Client: The target is a DUF4375 domain-containing protein from Bacillota, and the binder is an 81-residue minibinder.

Target sequence: MAVRNEPLAKEVIMKIILENEMERQAWPILLSAHYKWEKNHGSSIQGQMEWYFFDLFKEETDQMIAKEVETRLMENYGPQGVDVIGVTEDQYVQKGLNNYEEEGLSKEDLEQLKVELAEEYQSIIEDYEADKEFKKSDVRDELTSLYYRLFNAPENLTVEYKGEIIQQGK

Starting design: SAERRLQKLREAFAELKRIALELLEAGSISEAEYRRIRRHFDEANAAWEREFEEREAKRRAHERKREERREANGGQPLRFR

Predicted structure:
């Protein structure tokens, strides 16, 4: 069996420039997952490996998500918004009631304040959880974009980060 | 931004299609393999764009709900006027 057109294929060299720290950290893991996928599933280049990658990146993505969400809570609610993190509704309400302890509120006014504080907590928590899910999706899109760039023989790619070659294409 | 993320993924799909075509022209893959790879990328891209639009619609709905709460509170953060 003669080698047919293979010299031309080996001369195809592609360059990818990684654009941020997440992509730089992802590259060796995506390579490993790509080769594991091919070993376990034959030659198919199917897009189910993103779940595998997202599990491998869980700590990094959780940290990025937490930082983004704290920033947004501070922007939208000030320091009080960040106070819901790790705090139950009852704890939040009690802290708020303590701030009004010396006002001498009537029983009716105290019950109304409890309702308002609980509604405030639920609104902030709802924003917190939604913003976490939105950021998680943004991170997923970034990793998926990087994975699809690996589709063809990734050892043939020259990969650069901040002007440094971290993988020289074959 | 959402626009930048959308552009990056579209560029990634375009790059993959370009590489597959180059491999076909170099004889490294068959025409049948090229069509299968191309179909896979087209289907994956279409699925991703549908999911992206659904997520962005949810994001817009959430932002509207947040803005409605601020308007009900006179433009101030919740609880303080």
């Amino acid at each position: 069996m003669a080698v047919r057109n293979e010299p031309l294929a080996k001369e195809v060299i592609m360059k990818i420039i990684l654009e941020n720290e997440m992509e730089r950290q992802a590259w060796p893991i995506l390579l490993s997952a790509h080769y594991k996928w091919e070993k376990n599933h034959g030659s198919s280049i199917q897009g189910q490996m993103e779940w595998y990658f997202f599990d491998l990146f869980k700590e990094e993505t959780d940290q990025m998500i937490a930082k983004e969400v704290e920033t947004r809570l501070m922007e939208n609610y000030g320091p009080q918004g960040v106070d819901v993190i790790g705090v139950t509704e009852d704890q939040y309400v009690q802290k708020g009631l303590n701030n009004y302890e010396e006002e001498g509120l009537s029983k009716e006014d105290l019950e109304q304040l409890k309702v308002e504080l609980a509604e405030e907590y639920q609104s902030i928590i709802e924003d917190y959880e939604a913003d976490k899910e939105f950021k998680k999706s943004d991170v997923r899109d970034e990793l998926t974009s990087l994975y699809y760039r690996l589709f063809n023989a990734p050892e043939n790619l020259t990969v650069e980060y901040k002007g440094e070659i971290i993988q020289q294409g074959k | 931004s959402a626009e930048r993320r959308l552009q990056k993924l579209r560029e990634a799909f375009a790059e993959l299609k370009r590489i597959a075509l180059e491999l076909l022209e170099a004889g490294s893959i068959s025409e049948a393999e090229y069509r299968r790879i191309r179909r896979h990328f087209d289907e994956a891209n279409a699925a991703w764009e549908r999911e992206f639009e659904e997520r962005e619609a949810k994001r817009r709905a959430h932002e509207r709900k947040r803005e409605e709460r601020r308007e009900a509170n006179g433009g101030q953060p919740l609880r303080f006027r």

What is the site like?

Consultant: It is mostly helical and strongly acidic. The binder's two helices lie along target residues E126, D127, D131, D138 and D141, and also meet the aromatic rings of F134, Y148 and F151. All structures and outcomes here are computed predictions, untested by experiment.

Client: What happens with I19E? In the binder's first helix, I19 rests against target N152.

Consultant: Predicted binding is stronger, and this mutant becomes the current lead. The glutamate lies against target M14 and F151, while binder L23 reaches F151 and binder F80 reaches target Y100 and L113. The gain may come from this wider contact, since the new charge forms no salt bridge.

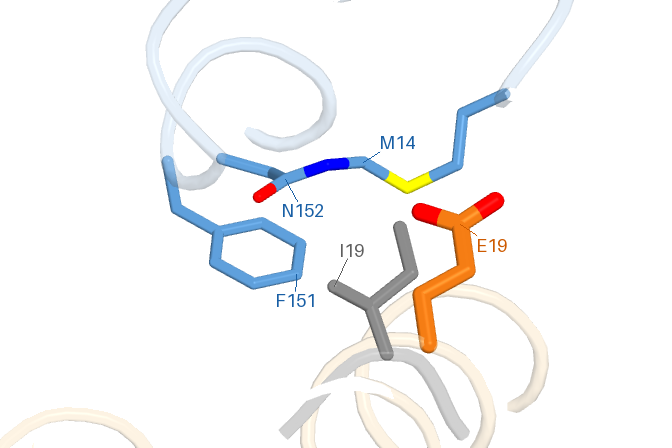
I19E beside target M14, F151 and N152, with the old side chain gray, the new one orange and target residues blue. The close-ups each come from a single predicted structure, whose polar contacts are dashed; the text follows the consensus of the predictions, so the two can differ.

Client: And R70W, in the second helix? The arginine hydrogen-bonds to target N76.

Consultant: Predicted affinity is about the same, so R70 stays. The pose shifts, and the tryptophan meets target Y77, as do binder P77 and L78. The added packing may merely offset the lost hydrogen bond.

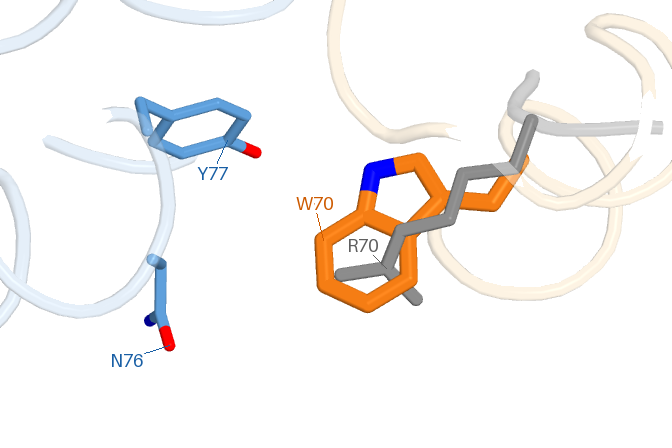
R70W with target N76 and Y77.

Client: Binder R55 touches target S137 and forms a salt bridge with D141, but sits near the positive R140. What does R55I do?

Consultant: It ties with the current lead and is not kept. Isoleucine retains only the S137 contact. Losing an attraction and a repulsion together may roughly cancel out.

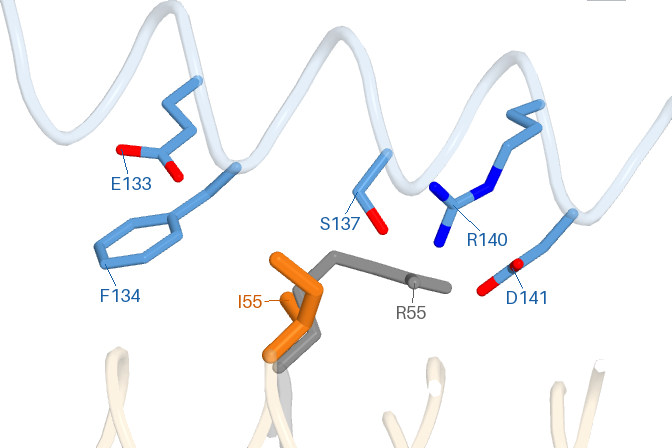
R55I with target S137, R140 and D141.

Client: How about R59L? This second-helix arginine lies against target F134 and pairs with D138.

Consultant: Predicted affinity falls sharply, so R59 stays. The binder can no longer be placed reliably, leaving the leucine's contacts unknown. Arginine probably anchors this region by offering both a long chain to the ring and a positive tip to the acid.

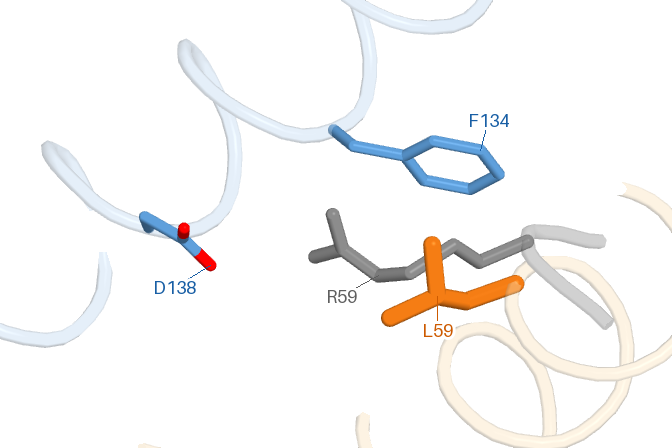
R59L with target F134 and D138.

Client: In the second helix, F41 sits against target Y148 and F151. What comes of F41Q?

Consultant: Predicted binding hardly moves, and the current lead stands. In a shifted pose, glutamine keeps the contact with F151 but loses Y148. Apparently these target rings do not require an aromatic partner here.

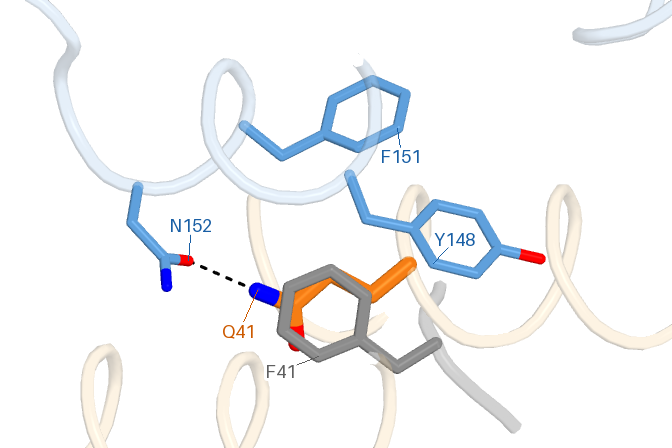
F41Q with target Y148, F151 and N152.

Client: What about R69Y? Binder R69 touches target S123 and forms salt bridges with E126 and D127.

Consultant: This mutant is predicted to bind worse and is set aside. Tyrosine only grazes S123, and both bridges disappear. A neutral ring seems a poor substitute for a positive charge beside these acids.

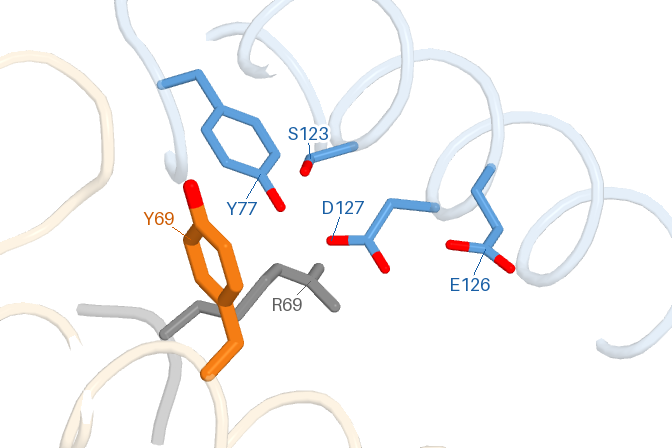
R69Y with target S123, E126 and D127.

Client: Suppose binder F41, against target Y148 and F151, takes the change F41V?

Consultant: The result is level by the score, so it is not carried forward. The pose shifts and valine makes no lasting contact with the target. That suggests phenylalanine brings little net benefit despite touching both rings.

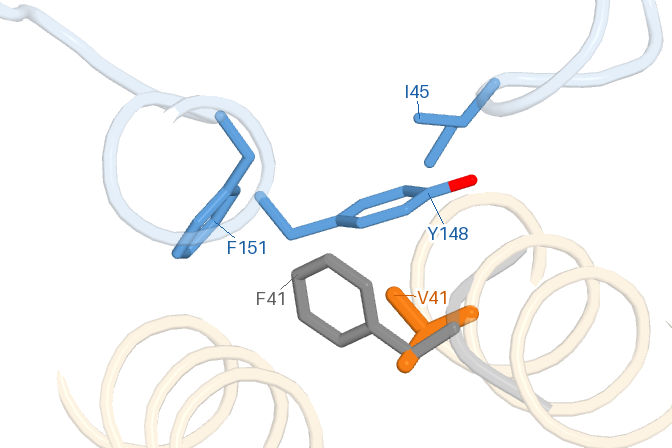
F41V with target I45, Y148 and F151.

Client: In the first helix, L9 lies against target D141 and S145. How does L9H fare?

Consultant: Predicted affinity holds steady, and the current lead is unchanged. Histidine just brushes target T144 and S145, and binder A12 loses its contact with S145. Leucine's particular packing appears dispensable.

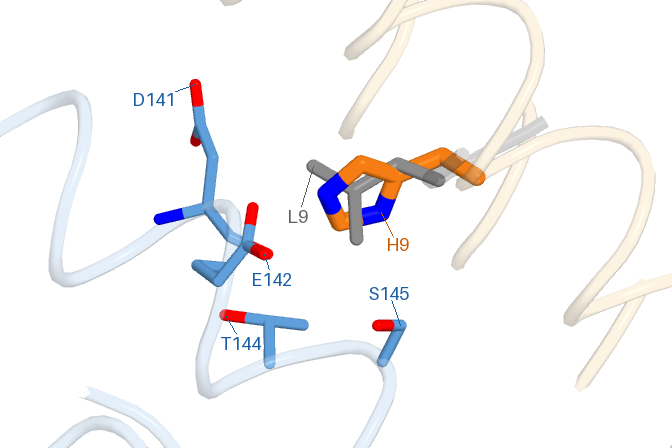
L9H with target D141, T144 and S145.

Client: And R55Y, replacing the arginine beside target S137, R140 and D141?

Consultant: Predicted binding is weaker, so it is dropped. Tyrosine touches S137 without the bridge to D141. Isoleucine loses that bridge at no cost, so the bulky ring may be the difficulty, although the contacts do not show how.

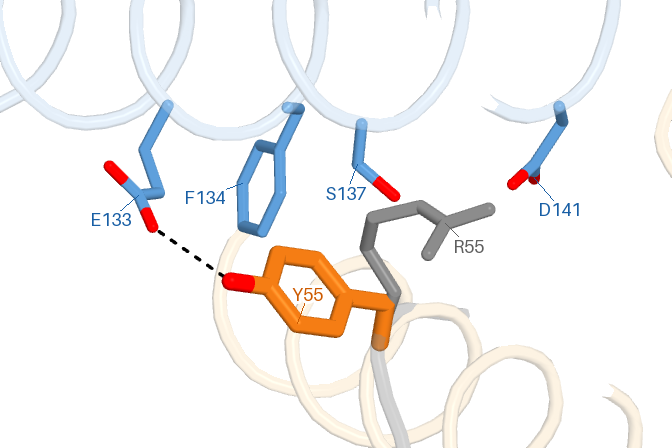
R55Y with target F134, S137 and D141.

Client: Binder E25, in the first helix, has no stable contact with the target. What does E25R do?

Consultant: It leaves predicted binding much as it is and is not adopted. Arginine finds no partner either. Positive charge probably needs to be within reach of a target acid to help.

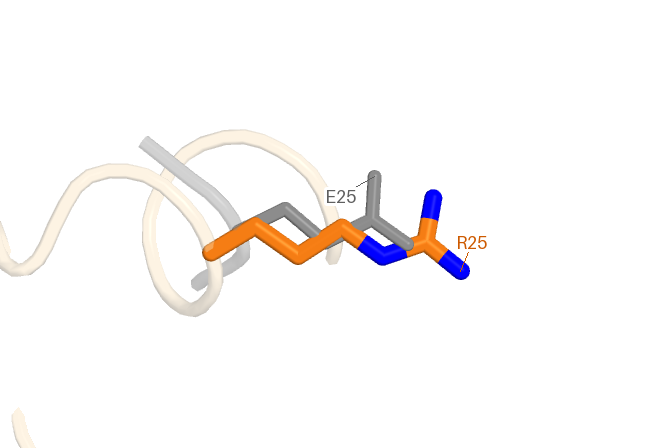
E25R, with the old binder laid onto the new pose and no target residue close enough to draw.

Client: What about L16A with R55S? Binder L16 touches target Y148, R149 and F151, while R55 meets S137 and pairs with D141.

Consultant: Together they are about even with the current lead, which stays. Alanine only skims Y148, serine hydrogen-bonds to S137, and binder R81 gains a salt bridge with target E120. Neither large side chain seems essential, though opposing effects could be hidden in the pair.

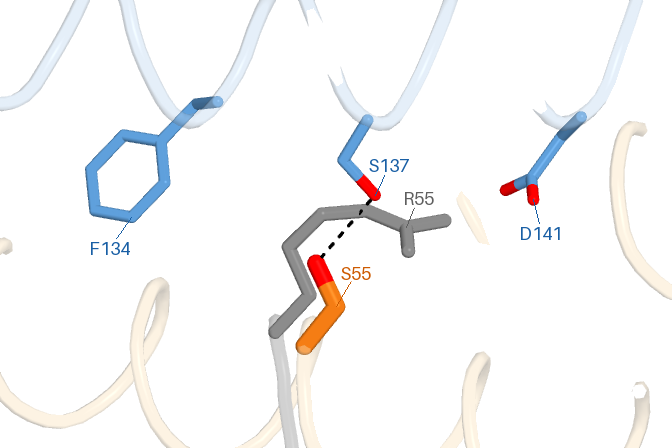
R55S with target F134, S137 and D141.

Client: And L9V with L16A? The first leucine contacts target D141 and S145, the second Y148, R149 and F151.

Consultant: Predicted affinity rises, and both changes enter the current lead. Valine rests on D141, alanine lightly touches Y148, and binder K8 gains contact with S145. Smaller side chains may let the first helix settle more comfortably, but neither change appears alone, so the credit belongs to the pair.

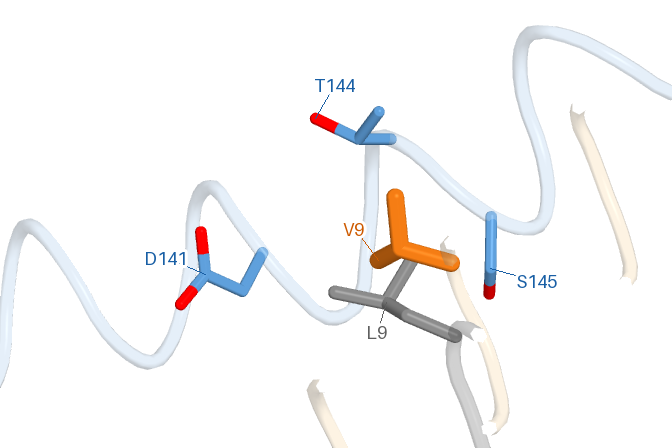
L9V with target D141, T144 and S145.

Client: How does A16M with F80S do? Binder A16 grazes target Y148, and F80, in the binder's tail, now only brushes target Y100.

Consultant: It is inferior by the score, and neither change is kept. The pose shifts, methionine lies against Y148, and serine holds no steady contact. Restored bulk at position 16 or the missing tail ring could be responsible; this mutant cannot separate them.

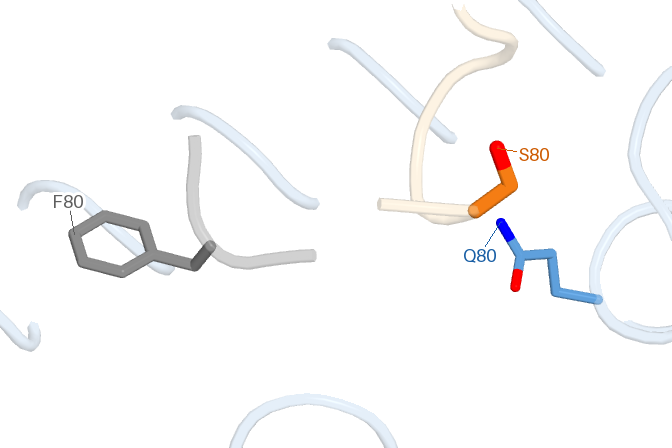
F80S near target Q80, with the old binder laid onto the new pose.

Client: What of F41L? The binder's phenylalanine still sits against target Y148 and F151.

Consultant: This mutant is predicted to bind better and becomes the current lead. Leucine keeps both contacts. Binder H40 gains a hydrogen bond to Y148, while target N152 gains one to the backbone of binder A16 and a contact with L23. Leucine plausibly reaches both rings, unlike glutamine or valine, while leaving its neighbors more room than phenylalanine does.

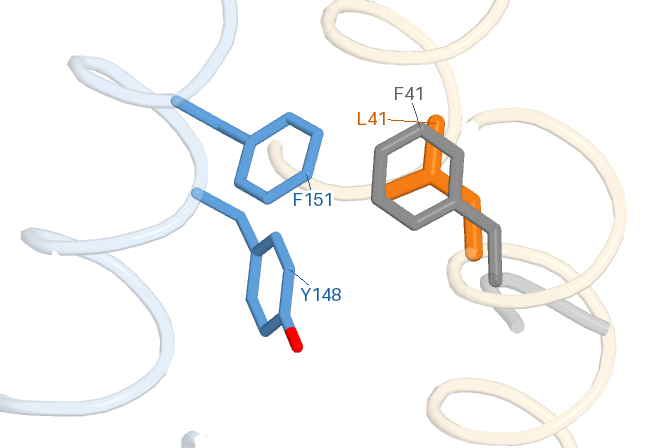
F41L with target Y148 and F151.

Client: In this current lead, binder R70 only just reaches target N76. What does R70W do here?

Consultant: Predicted affinity is again essentially unchanged, so R70 remains. Tryptophan lies against target N76 and Y77, and binder P77 and L78 add contacts nearby. More contact at this end evidently need not improve the prediction.

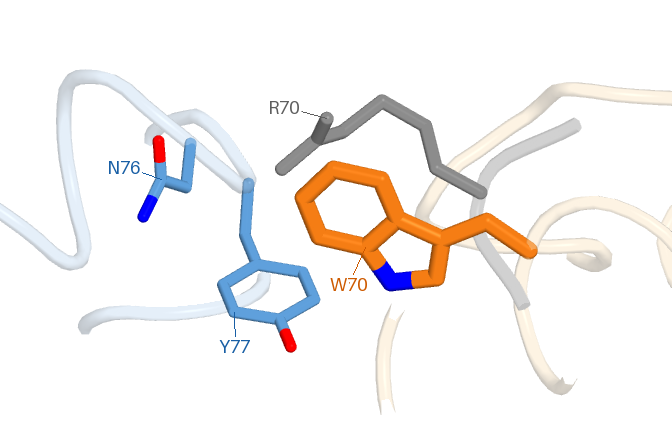
R70W with target N76 and Y77.

Client: Binder I37, in the second helix, touches target F151. How about I37K?

Consultant: It is superior by the score and joins the current lead. Lysine keeps F151, adds packing against target W37 and forms a salt bridge with target E38. Binder R36 also hydrogen-bonds to the backbone of W37. Lysine likely suits this spot because its carbon chain can lie along the rings while its charged tip reaches the acid.

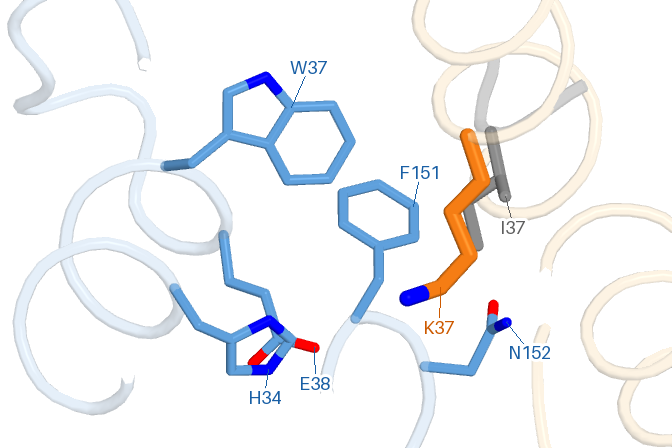
I37K with target W37, E38 and F151.

Client: And K8Q? This first-helix lysine forms salt bridges with target E19 and E142 and touches S145.

Consultant: There is little difference in predicted binding, and K8 stays. Glutamine loses both bridges and makes only glancing contact with S145. These bridges may be worth little, as is common for charge pairs exposed to water.

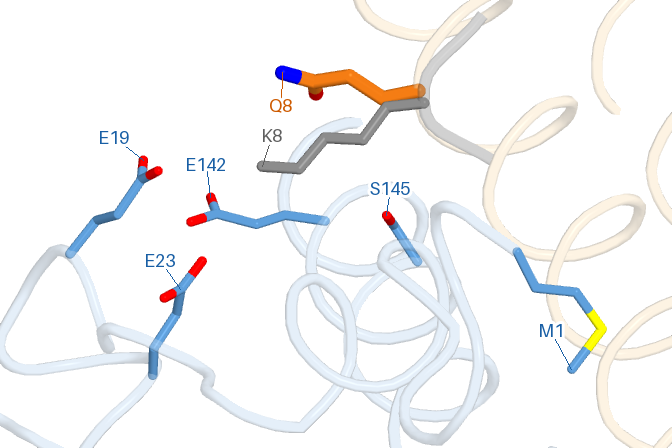
K8Q with target E19, E142 and S145.

Client: What happens with L41F, where the binder's leucine contacts target Y148 and F151?

Consultant: Predicted affinity falls, so L41 is retained. Phenylalanine touches the same rings, but binder K37 loses its packing against target W37 and F151, and binder R36 loses its hydrogen bond to the W37 backbone. This supports the idea that the larger ring hinders its neighbors.

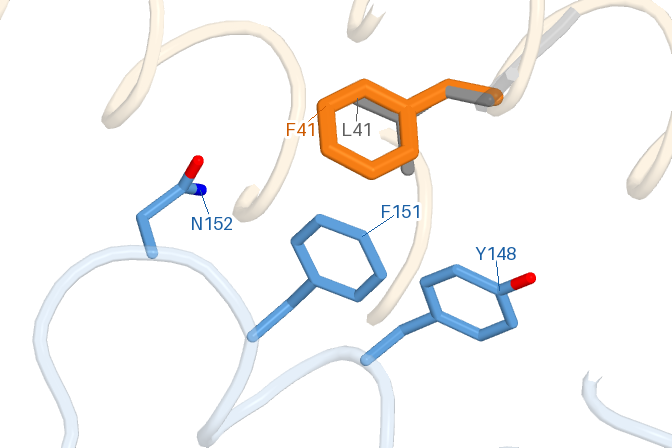
L41F with target Y148, F151 and N152.

Client: Which design is best overall?

Consultant: The one carrying L9V, L16A, I19E, I37K and F41L. It is predicted to bind far better than the start, and its interface is modelled with confidence.

Its sequence is: SAERRLQKVREAFAEAKREALELLEAGSISEAEYRRKRRHLDEANAAWEREFEEREAKRRAHERKREERREANGGQPLRFR

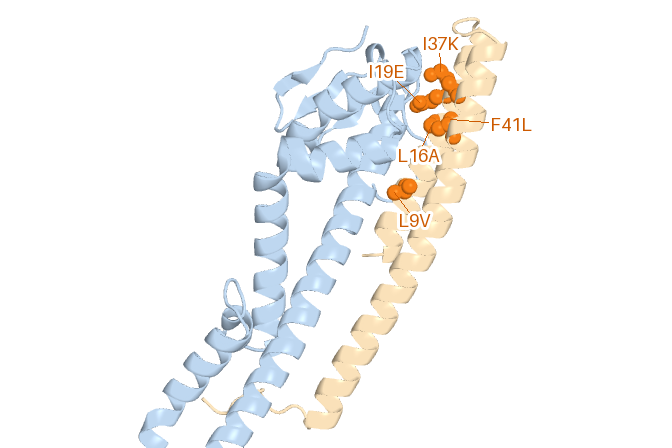
The whole final complex, with the target pale blue, the binder pale orange and side chains that differ from the start as orange spheres.

Client: So what does this target want from a binder?

Consultant: The predictions favor long, positive side chains along the acidic stretch. The strongest case is binder R59, against target F134 and D138, followed by R69 near D127. Binder R5, W48, H62, K65 and R66 also engage target acids, though no mutant tests them. Salt bridges are not equally valuable, as those of binder K8 and R55 can go with little predicted cost.

Around target Y148 and F151, they favor moderate size: leucine at binder position 41, and lysine at 37, where it can also reach target E38. In the first helix they favor valine at 9 together with alanine at 16, plus glutamate at 19, which in the final model hydrogen-bonds to target N152.

They argue against leucine at binder position 59, tyrosine at 55 or 69, phenylalanine in place of leucine at 41, and A16M combined with F80S. A tryptophan at 70 or an unpartnered positive charge at 25 brings no predicted gain.